# Substitutions in a minibinder against the flagellar export chaperone FliS

The surface this binder covered on FliS, a flagellar export chaperone from Acidobacteriota, consisted of two helical stretches and the loop between them. It offered leucine, threonine and tyrosine side chains to pack against, alongside several acidic residues. The binder was an 82-residue helical miniprotein. All structures and changes in binding described here were computed, not measured.

Target sequence: MNAYAKSADAYLTQRIMSASPEQQAALIMEAGQRHLGRSIQALNRNDISGAATSLTRVLDAITEATLRLNYEDGGELVENLEKLYDWWTRELVAAGHLKDAKRLAVVAEQMGDIRQAWEQFHEKKTGAVQGAEPSFGNQVI

Starting binder: MTERERIKRYLRRKAERYAKTGGKPNLSPGVVLVILRALESDDELLRFIEDLADEMAGVNAEFADKLRVLIEAAREQRRRNQ

The predicted pose of the binder on its target:
């Protein structure tokens, strides 16, 4: 077995067993991206009903992500994410109504960027263990 | 964390923001639908929202009004289901 196959299995298992709020947010973004891709594909084949159904699933994902934001830790980042999620909701409704696949694709790209950001937050929180890492301690804020 | 607790946290943050800024309230339409569904059977959440509306009446009347619209919608849903 090459290192990829064995490492991927172990990585997948650790993700399941150690799913943090940040990892859960990333999974929600990934699900939203998939549904948005399906909506775009449906528009490209003139399946308007299928596009609308898939788009509703994206809006549900964004709603779930919004409710999962950790407002107690506050911070400008969480406020900016909420504003971005609100913008996505409005943009997807508008672009969906106009059947504008290009505008939907822009949101899909942004969801991918946010998915990656959530994964990076998880890695920072779990990887900052040896030696008093102060990334969020007394000076990162 | 339960769905109820997530909804409470979302509404508390909105209340805090509007208390600080006095800005125009904006609730996510998707979150509103989730709240209305939860309110079909969740008496604790209903009481929380009632209490929050009363708290906000002197702080941001428009937000208090939005919360009261949710309360009335929930009460009507419950009357229909009886």
């Amino acid at each position: 077995m090459n290192a990829y196959a064995k490492s991927a299995d172990a990585y997948l298992t650790q993700r399941i067993m150690s799913a943090s709020p940040e990892q859960q947010a990333a999974l929600i973004m990934e699900a939203g991206q998939r549904h948005l891709g399906r909506s775009i594909q449906a528009l490209n084949r003139n399946d308007i009903s299928g596009a609308a159904t898939s788009l509703t699933r994206v809006l549900d994902a964004i709603t779930e992500a919004t409710l999962r934001l950790n407002y107690e830790d506050g911070g400008e980042l969480v406020e900016n994410l909420e504003k971005l999620y609100d913008w996505w909701t409005r943009e997807l409704v508008a672009a969906g109504h106009l059947k504008d696949a290009k505008r939907l694709a822009v949101v899909a790209e942004q969801m991918g960027d946010i998915r990656q950001a959530w994964e990076q937050f998880h890695e920072k929180k779990t990887g900052a263990v040896q030696g008093a890492e102060p990334s969020f301690g007394n000076q990162v804020i | 964390m339960t769905e109820r607790e997530r909804i409470k946290r979302y509404l508390r943050r909105k209340a805090e923001r509007y208390a600080k800024t006095g800005g125009k309230p904006n609730l996510s339409p998707g979150v509103v639908l989730v709240i209305l569904r939860a309110l079909e059977s969740d008496d604790e959440l209903l009481r929380f929202i009632e209490d929050l509306a009363d708290e906000m009446a002197g702080v941001n009347a428009e937000f208090a009004d939005k919360l009261r619209v949710l309360i009335e919608a929930a009460r009507e849903q419950r009357r229909r289901n009886q």

In the starting model, the binder's first helix made most of the contacts. Binder R6 lay against target L67 and R68, despite sharing the latter's positive charge. Binder R9 hydrogen-bonded to the backbone of target L69 and rested on Y71 and E72, while binder Y10 covered target T66, L67 and Y71. Binder R13 also leaned on target Y71. Binder R13 and R17 formed salt bridges with target E79 and E82, and binder K14 with target E82. From the binder's second helix, V31 met target T66 and L67.

## Trial 1: S28->N + G30->Y

Binder S28, in the loop before helix 2, only grazed target D86, and binder G30, within that helix, hardly reached target T63. After S28->N + G30->Y, the binder showed a predicted gain in affinity over the starting design and became the running best.

Binder N28 hydrogen-bonded to target D86 and T89, and binder Y30 settled against target L59, T63, T89 and V93. Binder N26 also gained a hydrogen bond to target R90. Either the longer reach of the amide or the added ring could have helped, and this trial did not separate them.

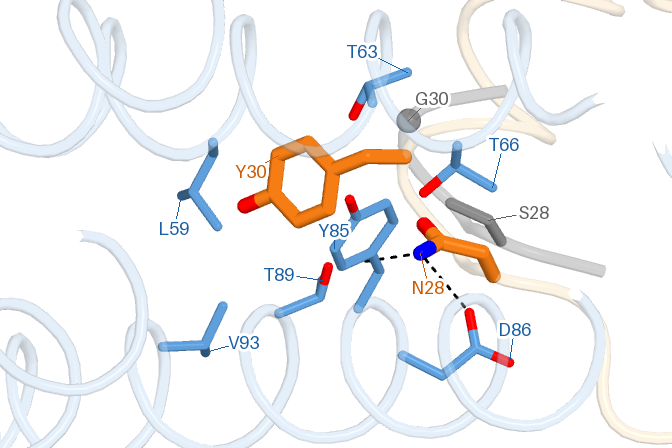
Binder S28->N + G30->Y near target L59, T63, D86, T89 and V93, with old side chains in gray, new ones in orange and target residues in blue. Each close-up shows one of several predicted models, with close polar atoms joined by dashes; the text counts only contacts that most of the models share.

## Trial 2: R9->L + Y30->I

Binder R9 bonded to the backbone of target L69 and lay on Y71, while binder Y30 covered target L59, T63, T89 and V93. Predicted binding after R9->L + Y30->I was sharply reduced, and the pair was dropped.

No reliable pose emerged. Leucine has no side-chain hydrogen bond donor, so losing the link to the target loop was a plausible cause, though the isoleucine may have contributed.

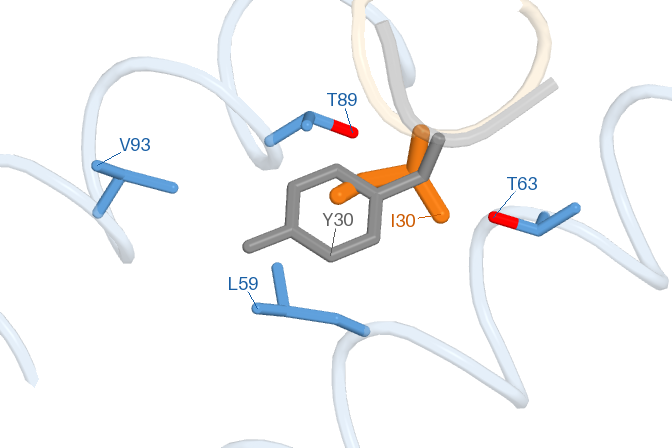
Binder Y30->I beside target L59, T63, T89 and V93.

## Trial 3: R9->P + R17->V

Both positions sat in binder helix 1, where R9 held target L69 and Y71, and R17 paired with target E82. My read of the prediction for R9->P + R17->V was a large loss in affinity, so the running best stood.

The binder could not be placed with confidence. Proline tends to disrupt a helix and valine cannot form a salt bridge, so either substitution could have been responsible.

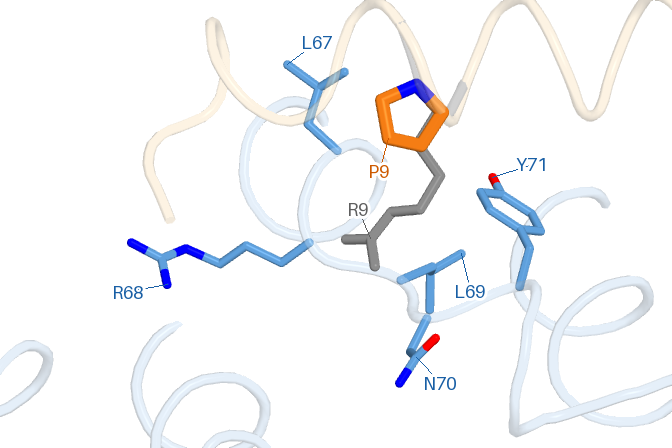
Binder R9->P laid onto the earlier design's pose, beside target L67, R68, L69, N70 and Y71.

## Trial 4: R17->Q + N28->S

Binder R17 formed a salt bridge with target E82, and binder N28 hydrogen-bonded to target D86 and T89. When R17->Q + N28->S was modeled, the complex was strongly destabilized, and neither substitution was kept.

There was no trustworthy pose to inspect. Both replacements were polar, but glutamine lacks arginine's charge and serine is shorter than asparagine, which may have loosened two parts of the interface at once.

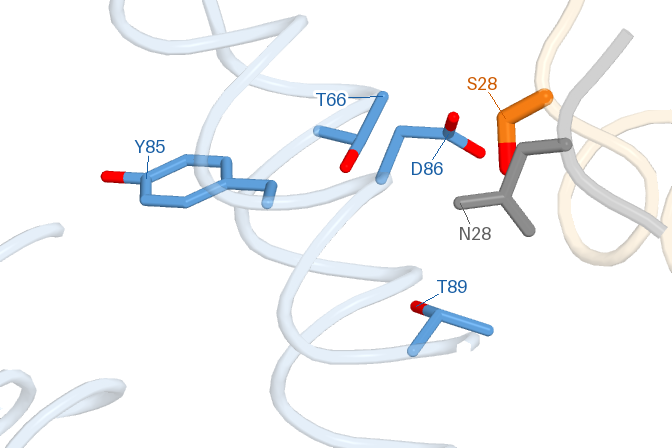
Binder N28->S with target T66, Y85, D86 and T89.

## Trial 5: Y10->F

Binder Y10, on helix 1, rested against target T66 and L67. Swapping in Y10->F left a much weaker predicted binder, so the tyrosine stayed.

The model settled on no convincing arrangement. Only a hydroxyl had been removed, which suggested that this group mattered, but the packing contacts did not explain why.

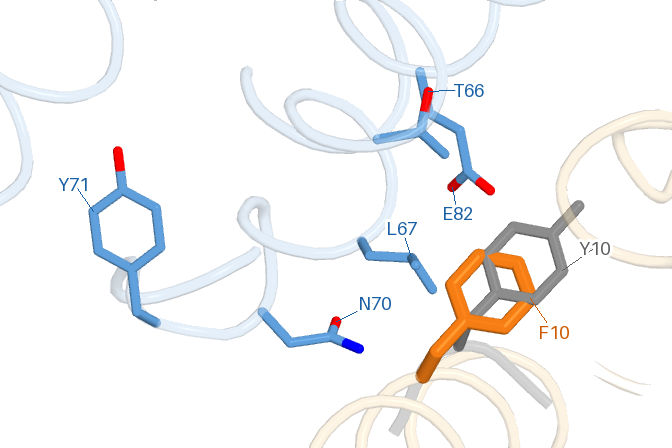
Binder Y10->F among target T66, L67, N70, Y71 and E82.

## Trial 6: L33->R + A61->P

Neither binder L33, in helix 2, nor binder A61, in helix 4, touched the target consistently. After L33->R + A61->P, the binder showed a large predicted gain in affinity over the running best, and both substitutions were carried forward.

The new residues made no steady contact either. Elsewhere, binder R17 came to rest on target E79, and binder Y30 lost its packing with target T63. These small shifts did not account for the gain. An effect on the binder's own fold was possible, but could not be assigned to either substitution.

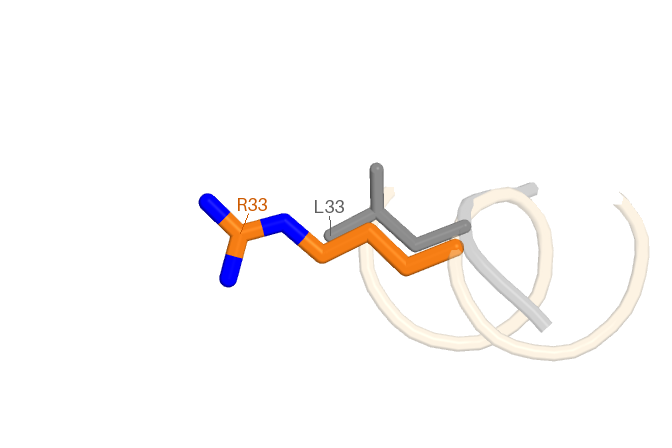
Binder L33->R, with no target residue close enough to be drawn.

## Trial 7: K14->R + N28->Y

Binder K14, on helix 1, paired with target E82, while binder N28 bonded to target D86 and T89. Computed binding after K14->R + N28->Y was greatly reduced, and the running best was retained.

No dependable pose was found. Arginine preserved the positive charge, so I suspected the bulky ring in the loop more, although the pair alone could not establish that.

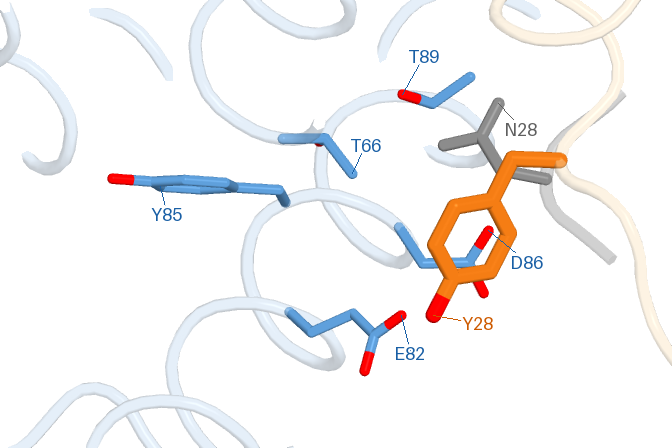
Binder N28->Y near target T66, E82, Y85, D86 and T89.

## Trial 8: N28->Y

Here binder N28, the hydrogen-bonding partner of target D86 and T89, was changed alone. I read the prediction for N28->Y as a large loss in affinity, and the asparagine remained.

Binder Y28 lay against target E82, K83 and D86 without the old hydrogen bonds, and the pose shifted. Binder Y10 gained a hydrogen bond to target E82, but binder R9 let go of target L69 and Y71. The ring probably could not fit where the amide had, displacing the binder from the target loop.

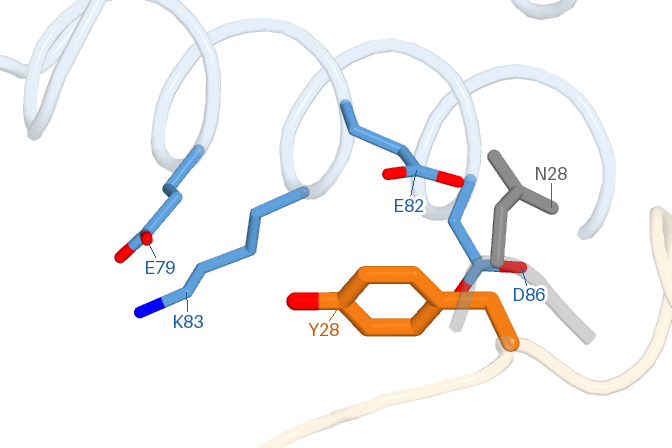
Binder N28->Y with the old binder laid onto the new pose, near target E79, E82, K83 and D86.

## Trial 9: R9->P

Binder R9 bonded to the backbone of target L69 and stretched across Y71 and E72. When R9->P was modeled alone, the complex was heavily destabilized, and the substitution was discarded.

The proline made no lasting target contact and the pose moved. Binder R6 left target R68, and binder R13 lost its salt bridge to target E79. Removing the arginine's anchor and straining helix 1 were both likely causes.

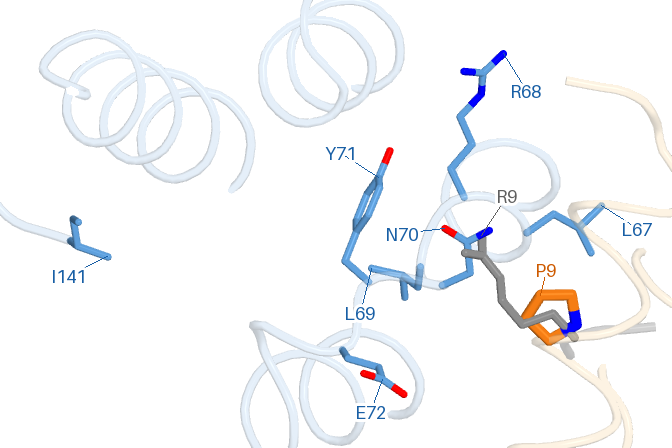
Binder R9->P beside target residues L67 through E72 and I141.

## Trial 10: D51->E

Binder D51 sat in helix 3, with no regular partner on the target. Swapping in D51->E left a binder predicted to be about equally good, so the running best did not change.

The glutamate also stayed out of the interface. Binder Y30 regained target T63, while binder R17 stopped packing against target E79. A neutral result seemed reasonable for a slightly longer side chain of the same charge outside the contact area.

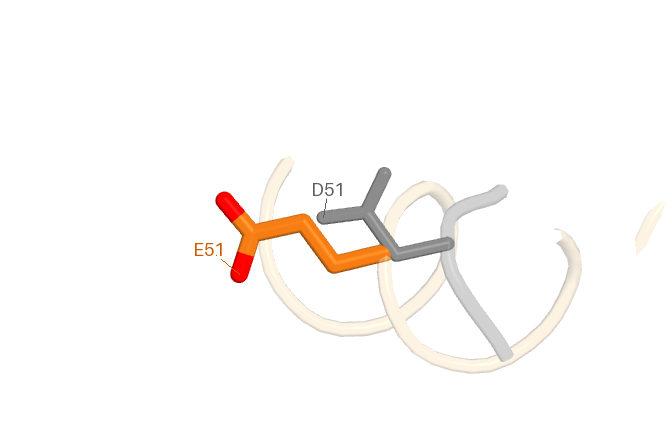
Binder D51->E, with no target residue near enough to show.

## Trial 11: R9->M + Y10->E

Binder R9 engaged target L69, Y71 and E72, and its neighbor Y10 covered target T66, L67 and Y71. After R9->M + Y10->E, the binder showed a steep predicted loss in affinity relative to the running best, and the pair was rejected.

Its position on the target was uncertain. Methionine could not supply arginine's hydrogen bond, and glutamate replaced a ring with a negative charge near an acidic surface. Either might have been costly.

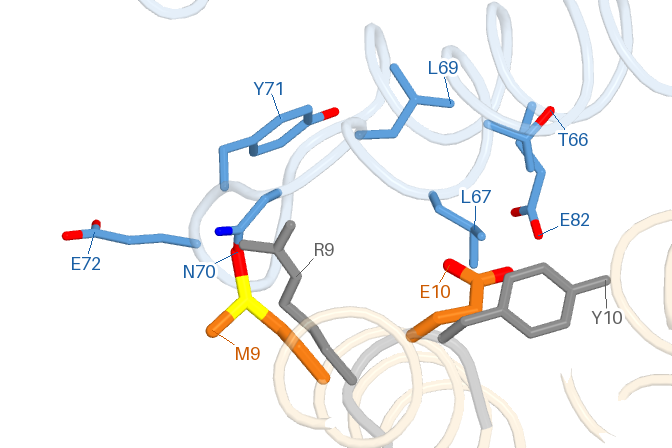
Binder R9->M + Y10->E with target T66, L67, L69, Y71, E72 and E82.

## Trial 12: N28->S + Y30->G

This pair restored two starting residues. Binder N28 had bonded to target D86 and T89, and binder Y30 had covered target L59, T89 and V93. Predicted binding after N28->S + Y30->G was much reduced, and the running best stood.

In a shifted pose, binder S28 hydrogen-bonded to target E82 and D86, the backbone of binder G30 bonded to target T63, and binder R33 paired with target D60. However, binder R9 lost its bond to target L69, and binder Y10 left target T66. The new polar contacts apparently did not make up for the original seating.

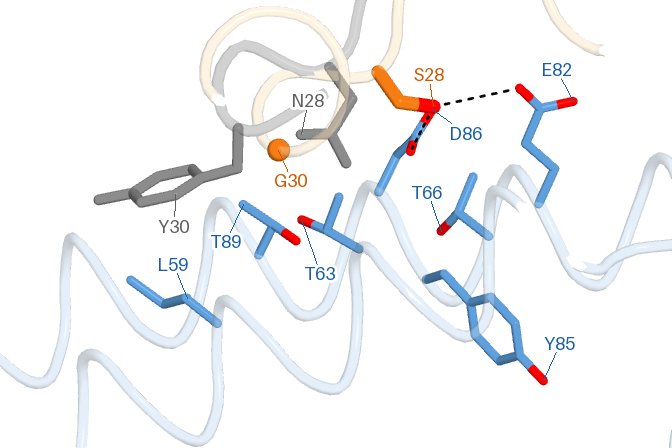
Binder N28->S + Y30->G near target L59, T63, E82, D86 and T89.

## Trial 13: R6->V + V34->W

Binder R6 lay against target L67 and the like-charged R68, while binder V34, in helix 2, just brushed target T63 and L67. My read of the modeled R6->V + V34->W was a major loss in affinity, and neither was adopted.

Binder V6 kept both neighbors, and binder W34 spread over target D60, T63, E64 and L67. Meanwhile, binder R9 came off target Y71 and E72, and binder Y10 off target T66. The tryptophan may have wedged helix 1 away, although the valine's effect was not isolated.

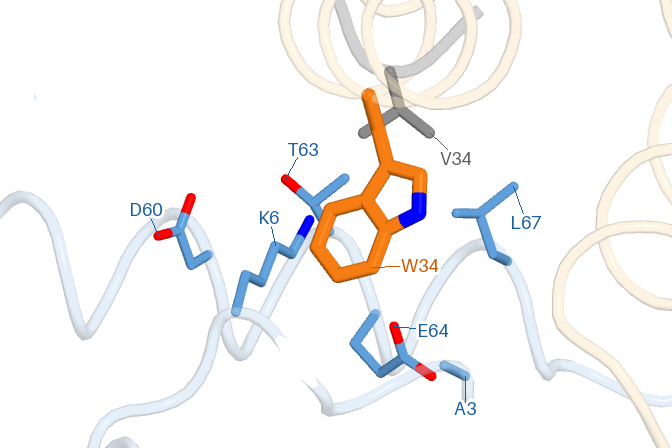
Binder V34->W with target A3, K6, D60, T63, E64 and L67.

## Trial 14: R17->A

In the running best, binder R17 lay against target E79 and formed a salt bridge with it. When R17->A was modeled, the complex was destabilized, so the arginine was kept.

Alanine made no steady contact with the target. The simplest inference was that this position needed a long, positive side chain to reach the acidic patch.

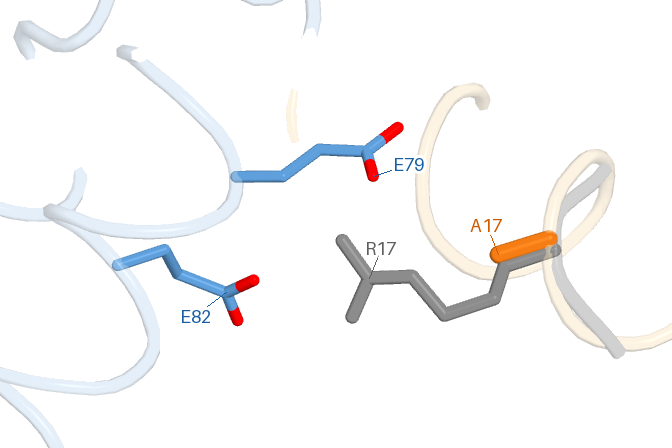
Binder R17->A opposite target E79 and E82.

## Trial 15: Y30->G

Binder Y30 packed against target L59, T89 and V93, and this time it was changed alone. Swapping in Y30->G left a stronger predicted binder, which became the running best.

Glycine only skimmed target T63 and T89, but other residues gained contacts. The backbone of binder L27 hydrogen-bonded to target R90, binder P29 met target T89, and binder R9 added a bond to the backbone of target L67. Removing the ring probably let the neighboring loop sit closer.

This design differed from the trial 12 variant only in having asparagine rather than serine at binder position 28. That comparison strongly favored asparagine and suggested that it had also driven the gain in trial 1.

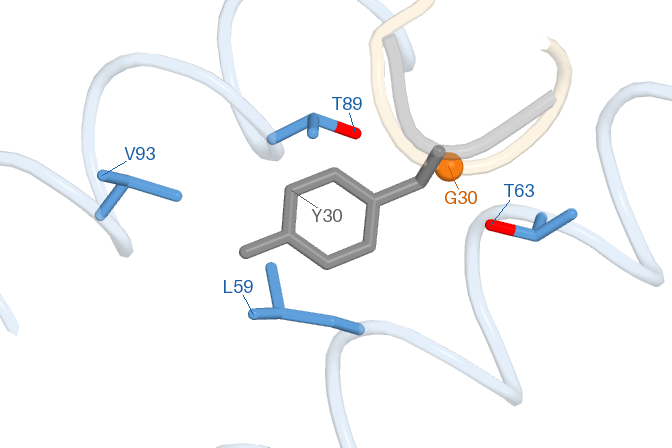
Binder Y30->G beside target L59, T63, T89 and V93.

## Trial 16: I7->V

Binder I7, on helix 1, made only glancing contact with target L67. After I7->V, the binder showed approximate parity in predicted affinity with the running best, which stayed in place.

Valine packed against target L67, while binder N28 lost its packing with target T89. The position seemed to accept either of these branched hydrophobic side chains.

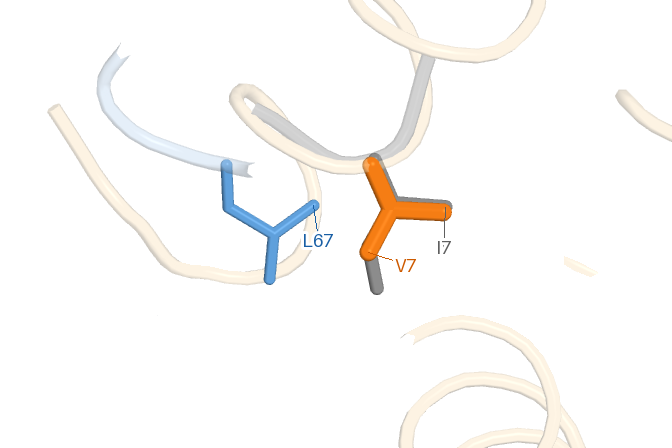
Binder I7->V next to target L67.

## Trial 17: R13->I + K14->N

Binder R13 lay across target Y71 and formed a salt bridge with E79, and binder K14 paired with target E82. Predicted binding after R13->I + K14->N was reduced, and the pair was set aside.

Binder I13 still touched target Y71, but binder N14 scarcely reached target E82. Both salt bridges were gone, as was the one from binder R17 to target E79. A new bridge from binder R9 to target E72 apparently could not offset the charge pairing lost along the acidic helix.

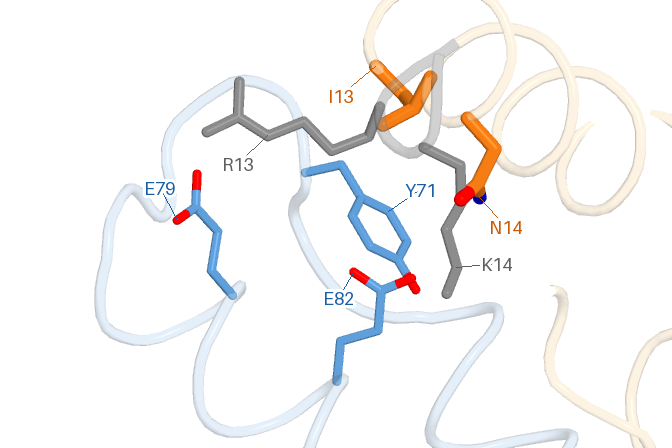
Binder R13->I + K14->N facing target Y71, E79 and E82.

## Trial 18: R17->A + N26->H

Binder R17 now bridged target E79 and E82, and binder N26, in the loop, hydrogen-bonded to target D86. I read the prediction for R17->A + N26->H as a large loss in affinity, so the running best was unchanged.

Histidine kept the bond to target D86, but alanine reached neither glutamate, and binder L27 and P29 lost their contacts with target R90. The alanine had already been unfavorable alone in an earlier design. The histidine may have added to the cost by unsettling the loop.

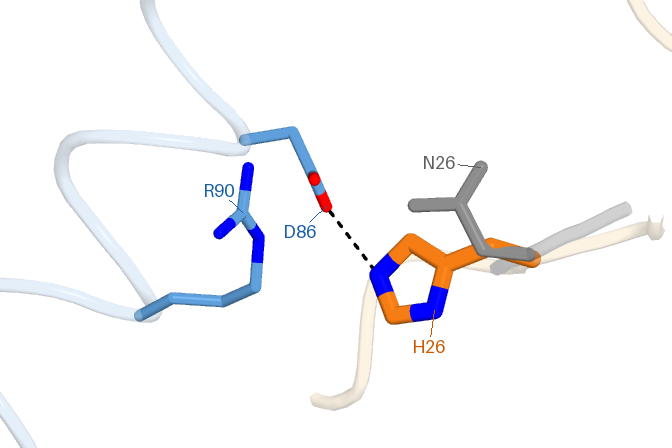
Binder N26->H near target D86 and R90.

## Trial 19: K14->Y + V31->L

Binder K14 formed a salt bridge with target E82, and binder V31, on helix 2, sat against target T66 and L67. When K14->Y + V31->L was modeled, the complex was destabilized, and the pair was not kept.

Binder Y14 found no stable partner, while binder L31 packed against target T63 and L67. Binder Y10 picked up target E82, but binder R9 slipped off target Y71 and E72. The missing charge, the larger leucine or both could have explained the loss.

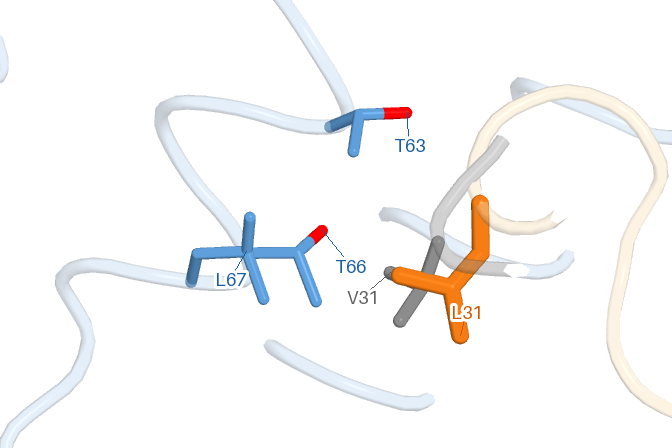
Binder V31->L against target T63, T66 and L67.

## The final design

The best design overall came from trial 15. It carried S28->N + L33->R + A61->P, with position 30 back at glycine. It was predicted to bind far better than the starting design, and its interface was modeled with confidence.

Final binder: MTERERIKRYLRRKAERYAKTGGKPNLNPGVVRVILRALESDDELLRFIEDLADEMAGVNPEFADKLRVLIEAAREQRRRNQ

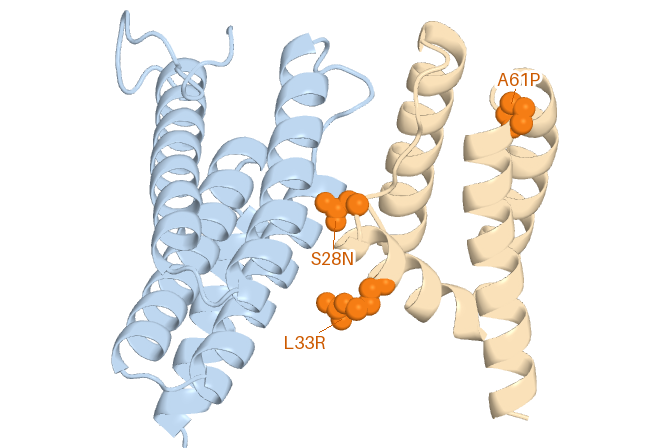
The whole final complex, with the target in pale blue, the binder in pale orange and the side chains that differ from the start as orange spheres.

## What this target wanted from a binder

The predictions favored long, positive side chains at binder positions 13, 14 and 17, facing target E79 and E82. On the same helix, they favored arginine at position 9 to hydrogen-bond to the backbone of target L67 and L69, and tyrosine at position 10 to cover target T66, L67 and Y71. Even phenylalanine was a poor replacement there. Binder R6 and V31 completed the packing around target L67, though neither was varied alone.

Opposite target D86, T89 and R90, the models preferred a closely seated stretch from binder N26 to P29, with asparagine at position 28 and glycine rather than tyrosine at position 30. Binder R33 and P61 were favored as a pair, for reasons the contacts did not reveal.

The predictions argued against proline at binder position 9, removal of positive charge opposite the target's glutamates, and serine or tyrosine at position 28. Extra bulk on helix 2 also called for caution, since large rings there made contacts of their own in designs that had weaker contacts elsewhere.